# A nanobody against a bacterial pyrophosphokinase

The target was 2-amino-4-hydroxy-6-hydroxymethyldihydropteridine pyrophosphokinase, a folate-pathway enzyme from Pseudomonadota.

Target sequence: MPASRRCTCACANRRRPSPCCAARLAWKSSAAVNAVAEHPGRLSGDAVPTGPVRAHVGLGGNIGDRKANLETAISRLGETPGITLVARSSFIGTEPWGKTDQEWFLNAAIAVDTTLSARQLLETCLAVETAMGRVREEKWGPRIIDLDILTYGDALIDEEGLQVPHPYIAEREFVLEPLAEIAPDLMIGGKTVRELLNKD

Starting nanobody: DVQLQASGGGSVQAGGSLRLSCVASQNISSFDRLGWYRQVPGSQRERVALIAGGNAFYAGSVEGRFTISRDNAKNSIYLQMNNLKPEDSAVYYCRAANEGQYWGQGTQVTVSS

Here is the predicted structure of the unmutated complex.
Amino acid sequence: MPASRRCTCACANRRRPSPCCAARLAWKSSAAVNAVAEHPGRLSGDAVPTGPVRAHVGLGGNIGDRKANLETAISRLGETPGITLVARSSFIGTEPWGKTDQEWFLNAAIAVDTTLSARQLLETCLAVETAMGRVREEKWGPRIIDLDILTYGDALIDEEGLQVPHPYIAEREFVLEPLAEIAPDLMIGGKTVRELLNKD
Amino acid sequence: DVQLQASGGGSVQAGGSLRLSCVASQNISSFDRLGWYRQVPGSQRERVALIAGGNAFYAGSVEGRFTISRDNAKNSIYLQMNNLKPEDSAVYYCRAANEGQYWGQGTQVTVSS
């Protein structure tokens, strides 16, 4: 489990989805090796949509002026040709684990309509992250902003570097809370965001 | 700067009801998230109920029995707790959040079998 990679999960490395994908068979059967599955929503990450696709992006940051950084990231995404901002959550503060003198994380979720492929949307998120920079140049150093694709329509994508829906949504309250604010009825792995937030 | 005053806890027999209240020192319409949490000694504080984006969300263990509500005119957040069970015994904390988060001091709920 690459514990230090916030954008990846142990499920991705072992190709086993998180508990939020309780229908692991439905996800994995759709991604079955060498099988051309006729499954609604299965999509190549490179497929260019014929019309706008509703996607959701998670945002997080704990460095510098966190509110300004999230606002900048949202603005840059919304200015990208092929991306239209549809909704944004409020920002949610999350205390740093075990340390009281560190800055709190701010997290948010946005809904966009996009004409970009899922891979192009990922590349845009990565470009925004890179343009906004990192505090350290190490592989594990904190970024000023983290942008994660949460969903891309109803697509199931399991490609190197691109897993949609995001494999950790059901395990991350800081994703579920802002997502519930803008899309409580969004289906993820056979459950709505509301249902995922309500589990104990 | 933001103060939350929780009240309404007490002792009740199983099957009974309680209504918790939480009064904020500021206009609660300025908060994006309003909630109730509970904690048993030695355990992590857990979310019981949340209002966000005009929707209410509940922990599975309390769904159908508890109702969170707000009264913006009274700057108050409520938790109506019905059909209480011994496992509902805990200290209950209200929470109001935006970019920061603020907690009430807690109110004890004790449910006797």
């Amino acid at each position: 489990m690459p514990a230090s990679r916030r954008c990846t999960c142990a499920c991705a490395n072992r190709r086993r989805p998180s508990p939020c994908c309780a229908a692991r068979l439905a996800w994995k059967s759709s991604a079955a090796v060498n099988a051309v599955a006729e499954h609604p929503g299965r999509l190549s990450g490179d497929a260019v949509p014929t019309g706008p696709v509703r996607a959701h992006v998670g945002l997080g940051g704990n460095i510098g002026d966190r509110k300004a950084n999230l606002e900048t990231a949202i603005s840059r995404l919304g200015e990208t040709p092929g991306i239209t901002l549809v909704a944004r959550s409020s920002f949610i503060g999350t205390e740093p684990w075990g340390k009281t003198d560190q800055e709190w994380f701010l997290n948010a979720a946005i809904a966009v309509d996009t004409t970009l492929s899922a891979r192009q949307l990922l590349e845009t998120c990565l470009a925004v992250e890179t343009a906004m920079g990192r505090v350290r140049e190490e592989k594990w150093g904190p970024r000023i902003i983290d942008l994660d694709i949460l969903t891309y329509g109803d697509a199931l994508i399991d490609e190197e570097g691109l897993q949609v829906p995001h494999p950790y949504i059901a395990e991350r309250e800081f994703v579920l809370e802002p997502l519930a604010e803008i899309a409580p009825d969004l289906m993820i792995g056979g459950k709505t965001v509301r249902e995922l937030l309500n589990k104990d | 700067d933001v103060q939350l005053q929780a009240s309404g806890g007490g002792s009740v027999q199983a099957g009974g009801s309680l209504r918790l209240s939480c009064v904020a020192s500021q206009n609660i319409s300025s908060f994006d998230r309003l909630g109730w949490y509970r904690q048993v000694p030695g355990s992590q504080r857990e979310r019981v109920a949340l209002i966000a984006g005009g929707n209410a969300f509940y922990a599975g263990s309390v769904e159908g029995r508890f109702t969170i509500s707000r009264d913006n005119a009274k700057n108050s957040i409520y938790l109506q707790m019905n059909n209480l069970k011994p496992e509902d015994s805990a200290v209950y904390y209200c929470r109001a959040a935006n970019e920061g988060q603020y907690w009430g001091q807690g109110t004890q709920v004790t449910v006797s079998s």

The site included an acidic helix bearing Glu177, Ala180 and Glu181, a helical stretch with Arg194 and Leu197, a strand with Ile92, and loops carrying Ser90 and Trp104. Numbering is sequential along each chain, with no antibody scheme applied.

All structures were computed, and each change's effect was inferred from prediction rather than measured. Every trial was compared with the parent sequence, the best design up to that point.

## The CDR2 and CDR3 contacts

Trial 1, F57S + G100L, was predicted to weaken binding greatly. In the parent, CDR2 Phe57 lay against the target's Ala180, Pro184, Arg194 and Leu197, while CDR3 Gly100 only grazed its Trp104. The variant could not be placed reliably. Serine probably left the nonpolar patch uncovered, though leucine may also have contributed.

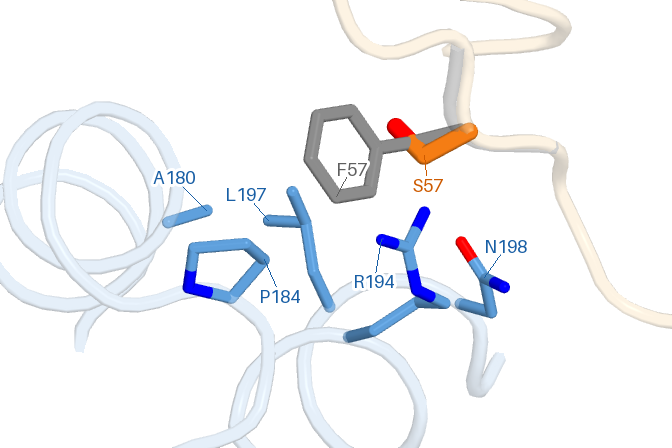
F57S laid onto the parent's pose near Ala180, Pro184, Arg194 and Leu197, with the old side chain gray, the new one orange and target residues blue. Dashes in these pictures mark polar contacts in a single prediction; the discussion ignores those that don't recur across predictions.

With L50Y + Q101W in trial 2, predicted affinity fell sharply. CDR2 Leu50 had rested on the target's Glu177, and CDR3 Gln101 on its Trp104. Either larger ring may have crowded the interface, but no dependable pose emerged to show it.

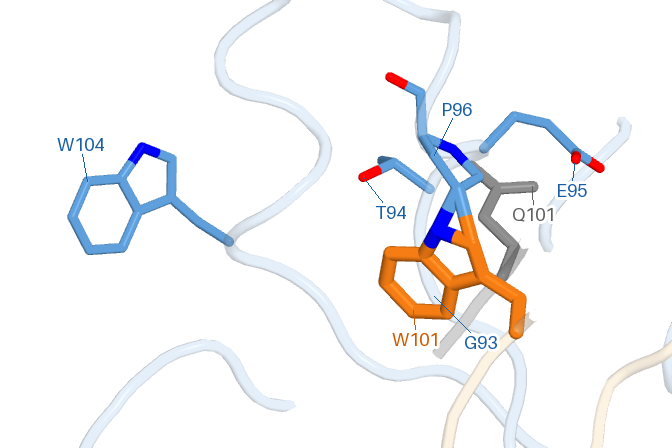
Q101W near the target's Gly93, Glu95 and Trp104.

Trial 3 made two CDR3 changes, E99Y + Q101I, and was much less likely to bind, by the model. Binder Glu99 had formed a salt bridge with target Lys67, which tyrosine cannot do, and isoleucine lacks the amide of Gln101. The variant's placement was uncertain, and the two effects could not be separated.

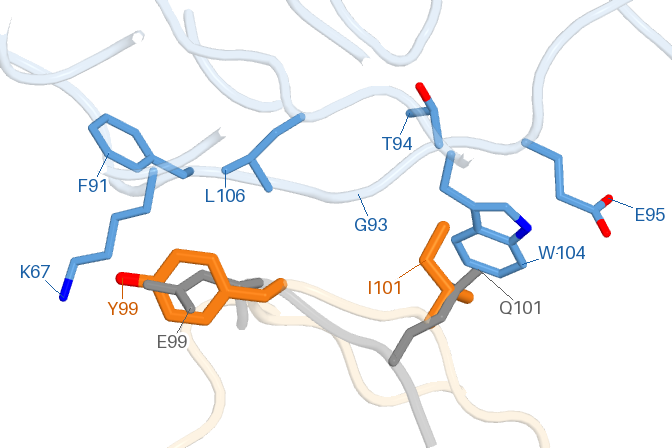
E99Y + Q101I near the target's Lys67, Gly93 and Trp104.

## The acidic helix and the Trp104 loop

In trial 4, R33F + A56T was predicted to boost binding greatly. CDR1 Arg33 had hydrogen-bonded to the target's Ser90, touched Ile92 and formed salt bridges with Glu177 and Glu181. Phe33 packed against all four, plus Pro178. Glutamate side chains have nonpolar stems, and a ring apparently suited this surface better than a charge did. In CDR2, Thr56 made a backbone hydrogen bond to target Arg194, which Ala56 had hardly reached. Both changes were carried forward.

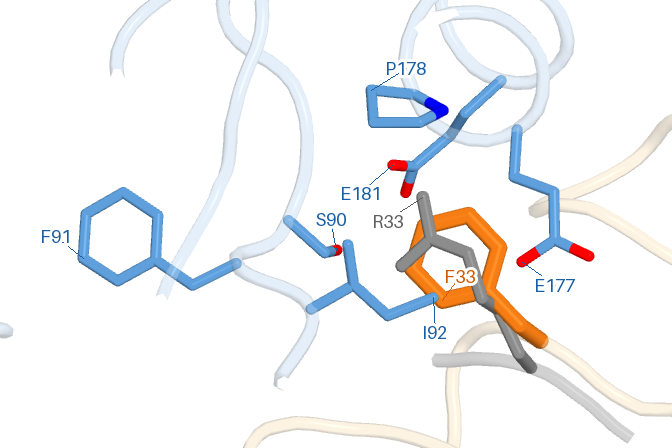
R33F among the target's Ser90, Ile92, Glu177, Pro178 and Glu181.

Predicted affinity increased with trial 5, G54E + G100Y. CDR2 position 54 had no steady target contact before or after. Tyr100, however, packed against the target's Glu103 and Trp104 and hydrogen-bonded to Glu103, adding surface that glycine could not offer. That made tyrosine the likelier cause, though it was not tested alone. The pair joined the parent sequence.

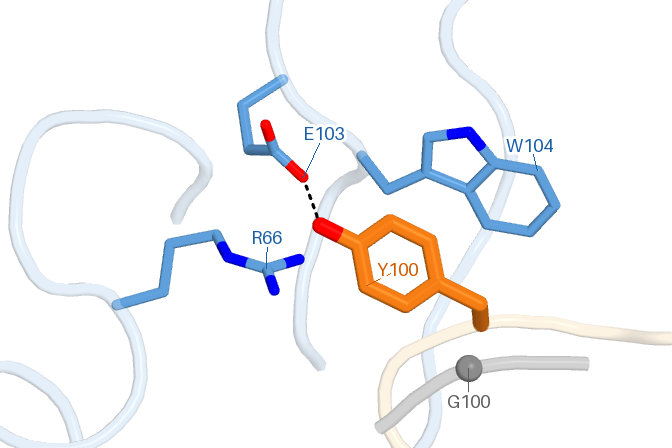
G100Y beside the target's Glu103 and Trp104.

Trial 6, F33R + N55L, was predicted to diminish binding severely. It removed the ring at binder position 33 and the amide of CDR2 Asn55, which in this parent hydrogen-bonded to the backbone of target Ala180 and Glu181. Leucine's side chain cannot make such bonds, but without a trustworthy pose the cause stayed open.

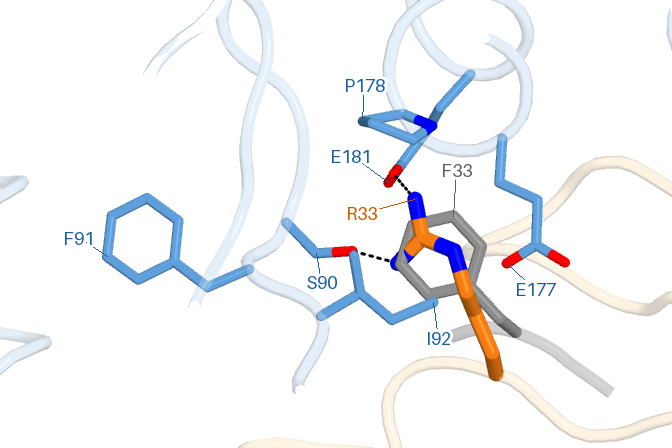
F33R near the target's Ile92, Glu177 and Glu181.

F33R alone, in trial 7, was also far less likely to bind, by the model. Arginine recovered its salt bridges to target Glu177 and Glu181 but lost the ring's packing on Ser90, Pro178 and Glu181. This isolated the value of Phe33. Exposed salt bridges must compete with water, which may explain why they did not compensate.

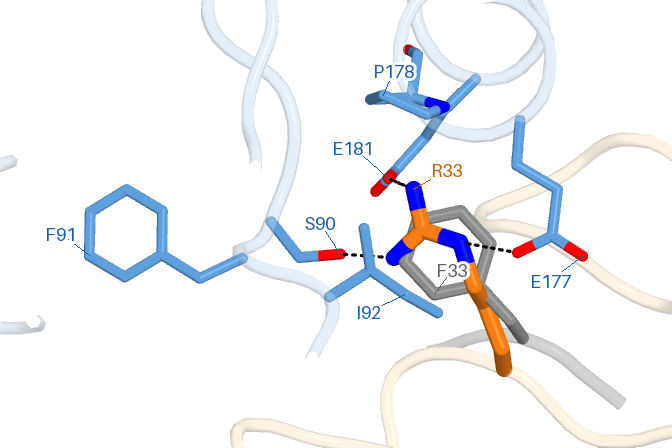
F33R beside the target's Ser90, Ile92, Pro178 and Glu181.

Trial 8, G53Q + Y100H, brought a large decrease in predicted affinity. CDR2 Gln53 packed on target Glu181, which glycine had only brushed. His100 stayed on the target's Trp104 but left Glu103 and hydrogen-bonded to Glu95. Binder Leu50 and Asn55 also lost contacts with the acidic helix, so the new interactions may have come at the cost of a shifted fit.

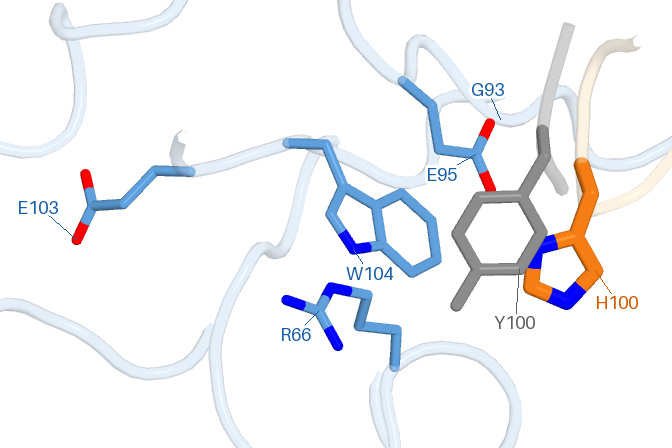
Y100H among the target's Glu95, Glu103 and Trp104.

## The surface from Glu177 to Leu197

Trial 9 changed CDR2 with L50R + G53N and was predicted to weaken binding markedly. Binder Leu50 had packed between target Glu177 and Leu197, with Gly53 just touching Glu181. No reliable complex was obtained. As with tyrosine, a longer residue at 50 may have fitted poorly, even one opposite in charge to Glu177.

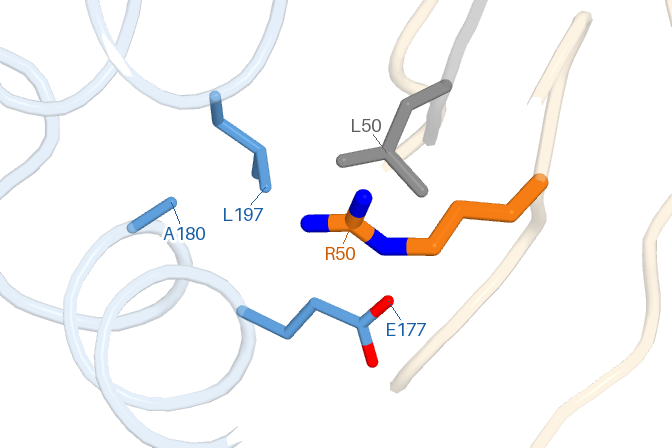
L50R near the target's Glu177, Ala180 and Leu197.

The CDR3 pair R95N + Q101M, trial 10, made binding much less likely, by the model. Binder Arg95 had formed a salt bridge with target Glu177, and Gln101 now hydrogen-bonded to the target's Gly93 backbone besides touching Trp104. The replacements were poorly equipped for those polar roles, although the pose was too uncertain to confirm either loss.

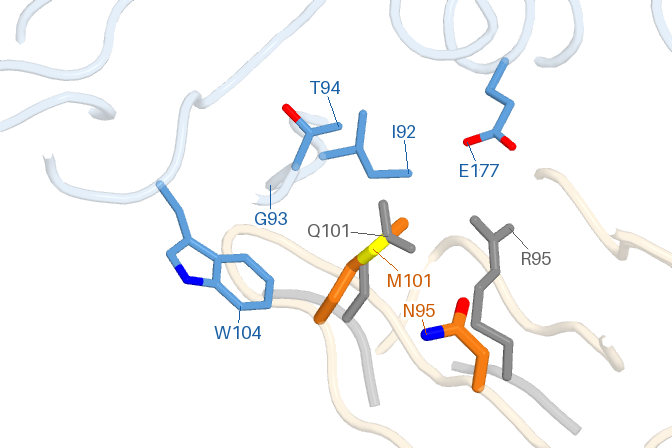
R95N + Q101M near the target's Gly93, Trp104 and Glu177.

For A52V + N55L in trial 11, predicted affinity dropped steeply. CDR2 Ala52 had nestled against target Ala180 and Glu181, whereas valine kept only Glu181. Leu55 traded asparagine's two backbone bonds for packing on target Pro184. Together, the changes seemed to disturb the loop's close approach to the helix.

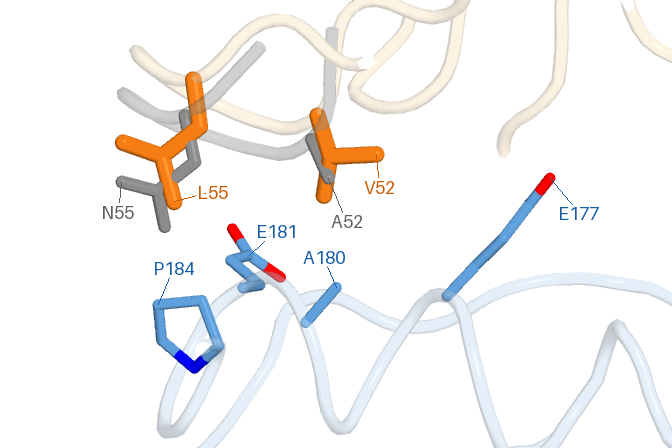
A52V + N55L beside the target's Ala180, Glu181 and Pro184.

Trial 12, F57L + N98Y, was predicted to diminish binding substantially. Leu57 held three of the ring's target partners but missed Pro184. CDR3 Tyr98 kept the bond that Asn98 had made to target Gly93, as this involved only backbone atoms. Binder Gly60 lost its backbone bond to target Asn198. Reduced coverage at 57 was a plausible cause, though not an isolated one.

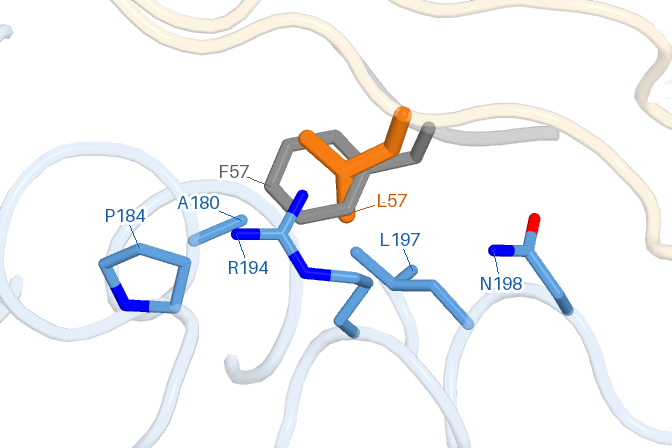
F57L near the target's Ala180, Pro184, Arg194 and Leu197.

Predicted affinity decreased greatly in trial 13, F33R + F57I. Arg33 again exchanged packing for salt bridges, and Ile57 reached only the target's Arg194 and Leu197. Since F33R was costly by itself, isoleucine's share was unknown.

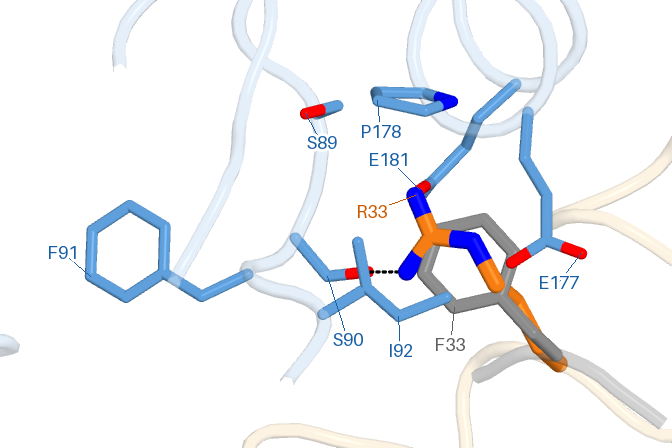
F33R among the target's Ser90, Ile92, Glu177 and Glu181.

## CDR1 and CDR2 around Glu181 and Arg194

Trial 14, D32N, was predicted to strengthen binding. CDR1 Asp32 had placed a negative charge near target Glu181. Asparagine, similar in shape but neutral, kept the hydrogen bond and packing with target Ser90 and presumably relieved the repulsion. Framework Ser61 also regained hydrogen bonds to target Asp200. This change entered the parent sequence.

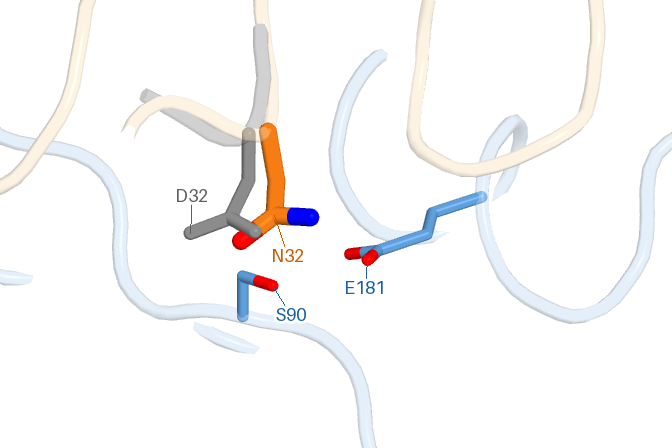
D32N beside the target's Ser90 and Glu181.

T56Y, in trial 15, left predicted affinity essentially unchanged. Both residues bonded to target Arg194 through the binder's backbone, and the ring found no additional partner. Threonine was retained.

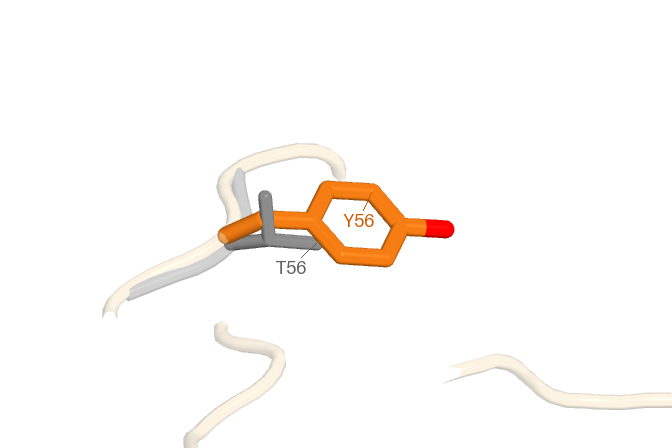
T56Y, with no target residue close enough to be drawn.

In trial 16, A52N was predicted to weaken binding greatly. Like valine, asparagine kept contact with target Glu181 but lost Ala180. Binder Asn55 lost both bonds to the helix backbone, and Leu50 came away from target Leu197. Position 52 apparently had little room for anything larger than alanine.

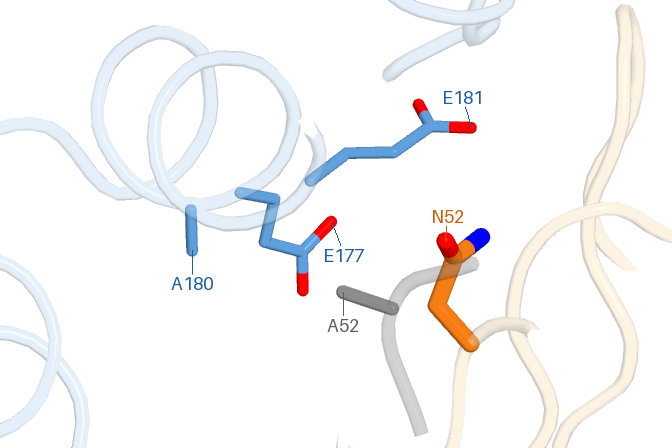
A52N near the target's Glu177, Ala180 and Glu181.

## The whole interface

The best design came from trial 14 and carried D32N + R33F + G54E + A56T + G100Y. Its modelled interface was confident, and it was predicted to bind far more strongly than the starting nanobody.

Final sequence: DVQLQASGGGSVQAGGSLRLSCVASQNISSFNFLGWYRQVPGSQRERVALIAGENTFYAGSVEGRFTISRDNAKNSIYLQMNNLKPEDSAVYYCRAANEYQYWGQGTQVTVSS

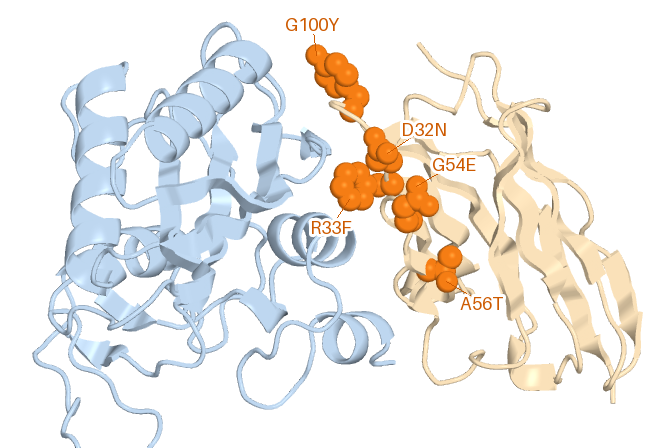
The final complex, with the target pale blue, the binder pale orange and side chains that differ from the start as orange spheres.

The predictions favored three features on the evidence of single changes: phenylalanine at binder position 33 across the target's Ile92 and acidic helix, neutral asparagine at 32 near Glu181, and small alanine at 52 against Ala180. Position 56 accepted threonine or tyrosine.

Paired changes suggested, less firmly, keeping Phe57 and Leu50 for packing near target Leu197, Tyr100 on the Trp104 loop, and the amides of Asn55 and Gln101 for bonds to the target's backbone. They also supported Arg95 and Glu99, opposite the target's Glu177 and Lys67.

The predictions disfavored negative charge at binder position 32, added bulk at 52 and probably at 50 and 53, and trading the ring at 33 for arginine merely because the neighboring helix is acidic.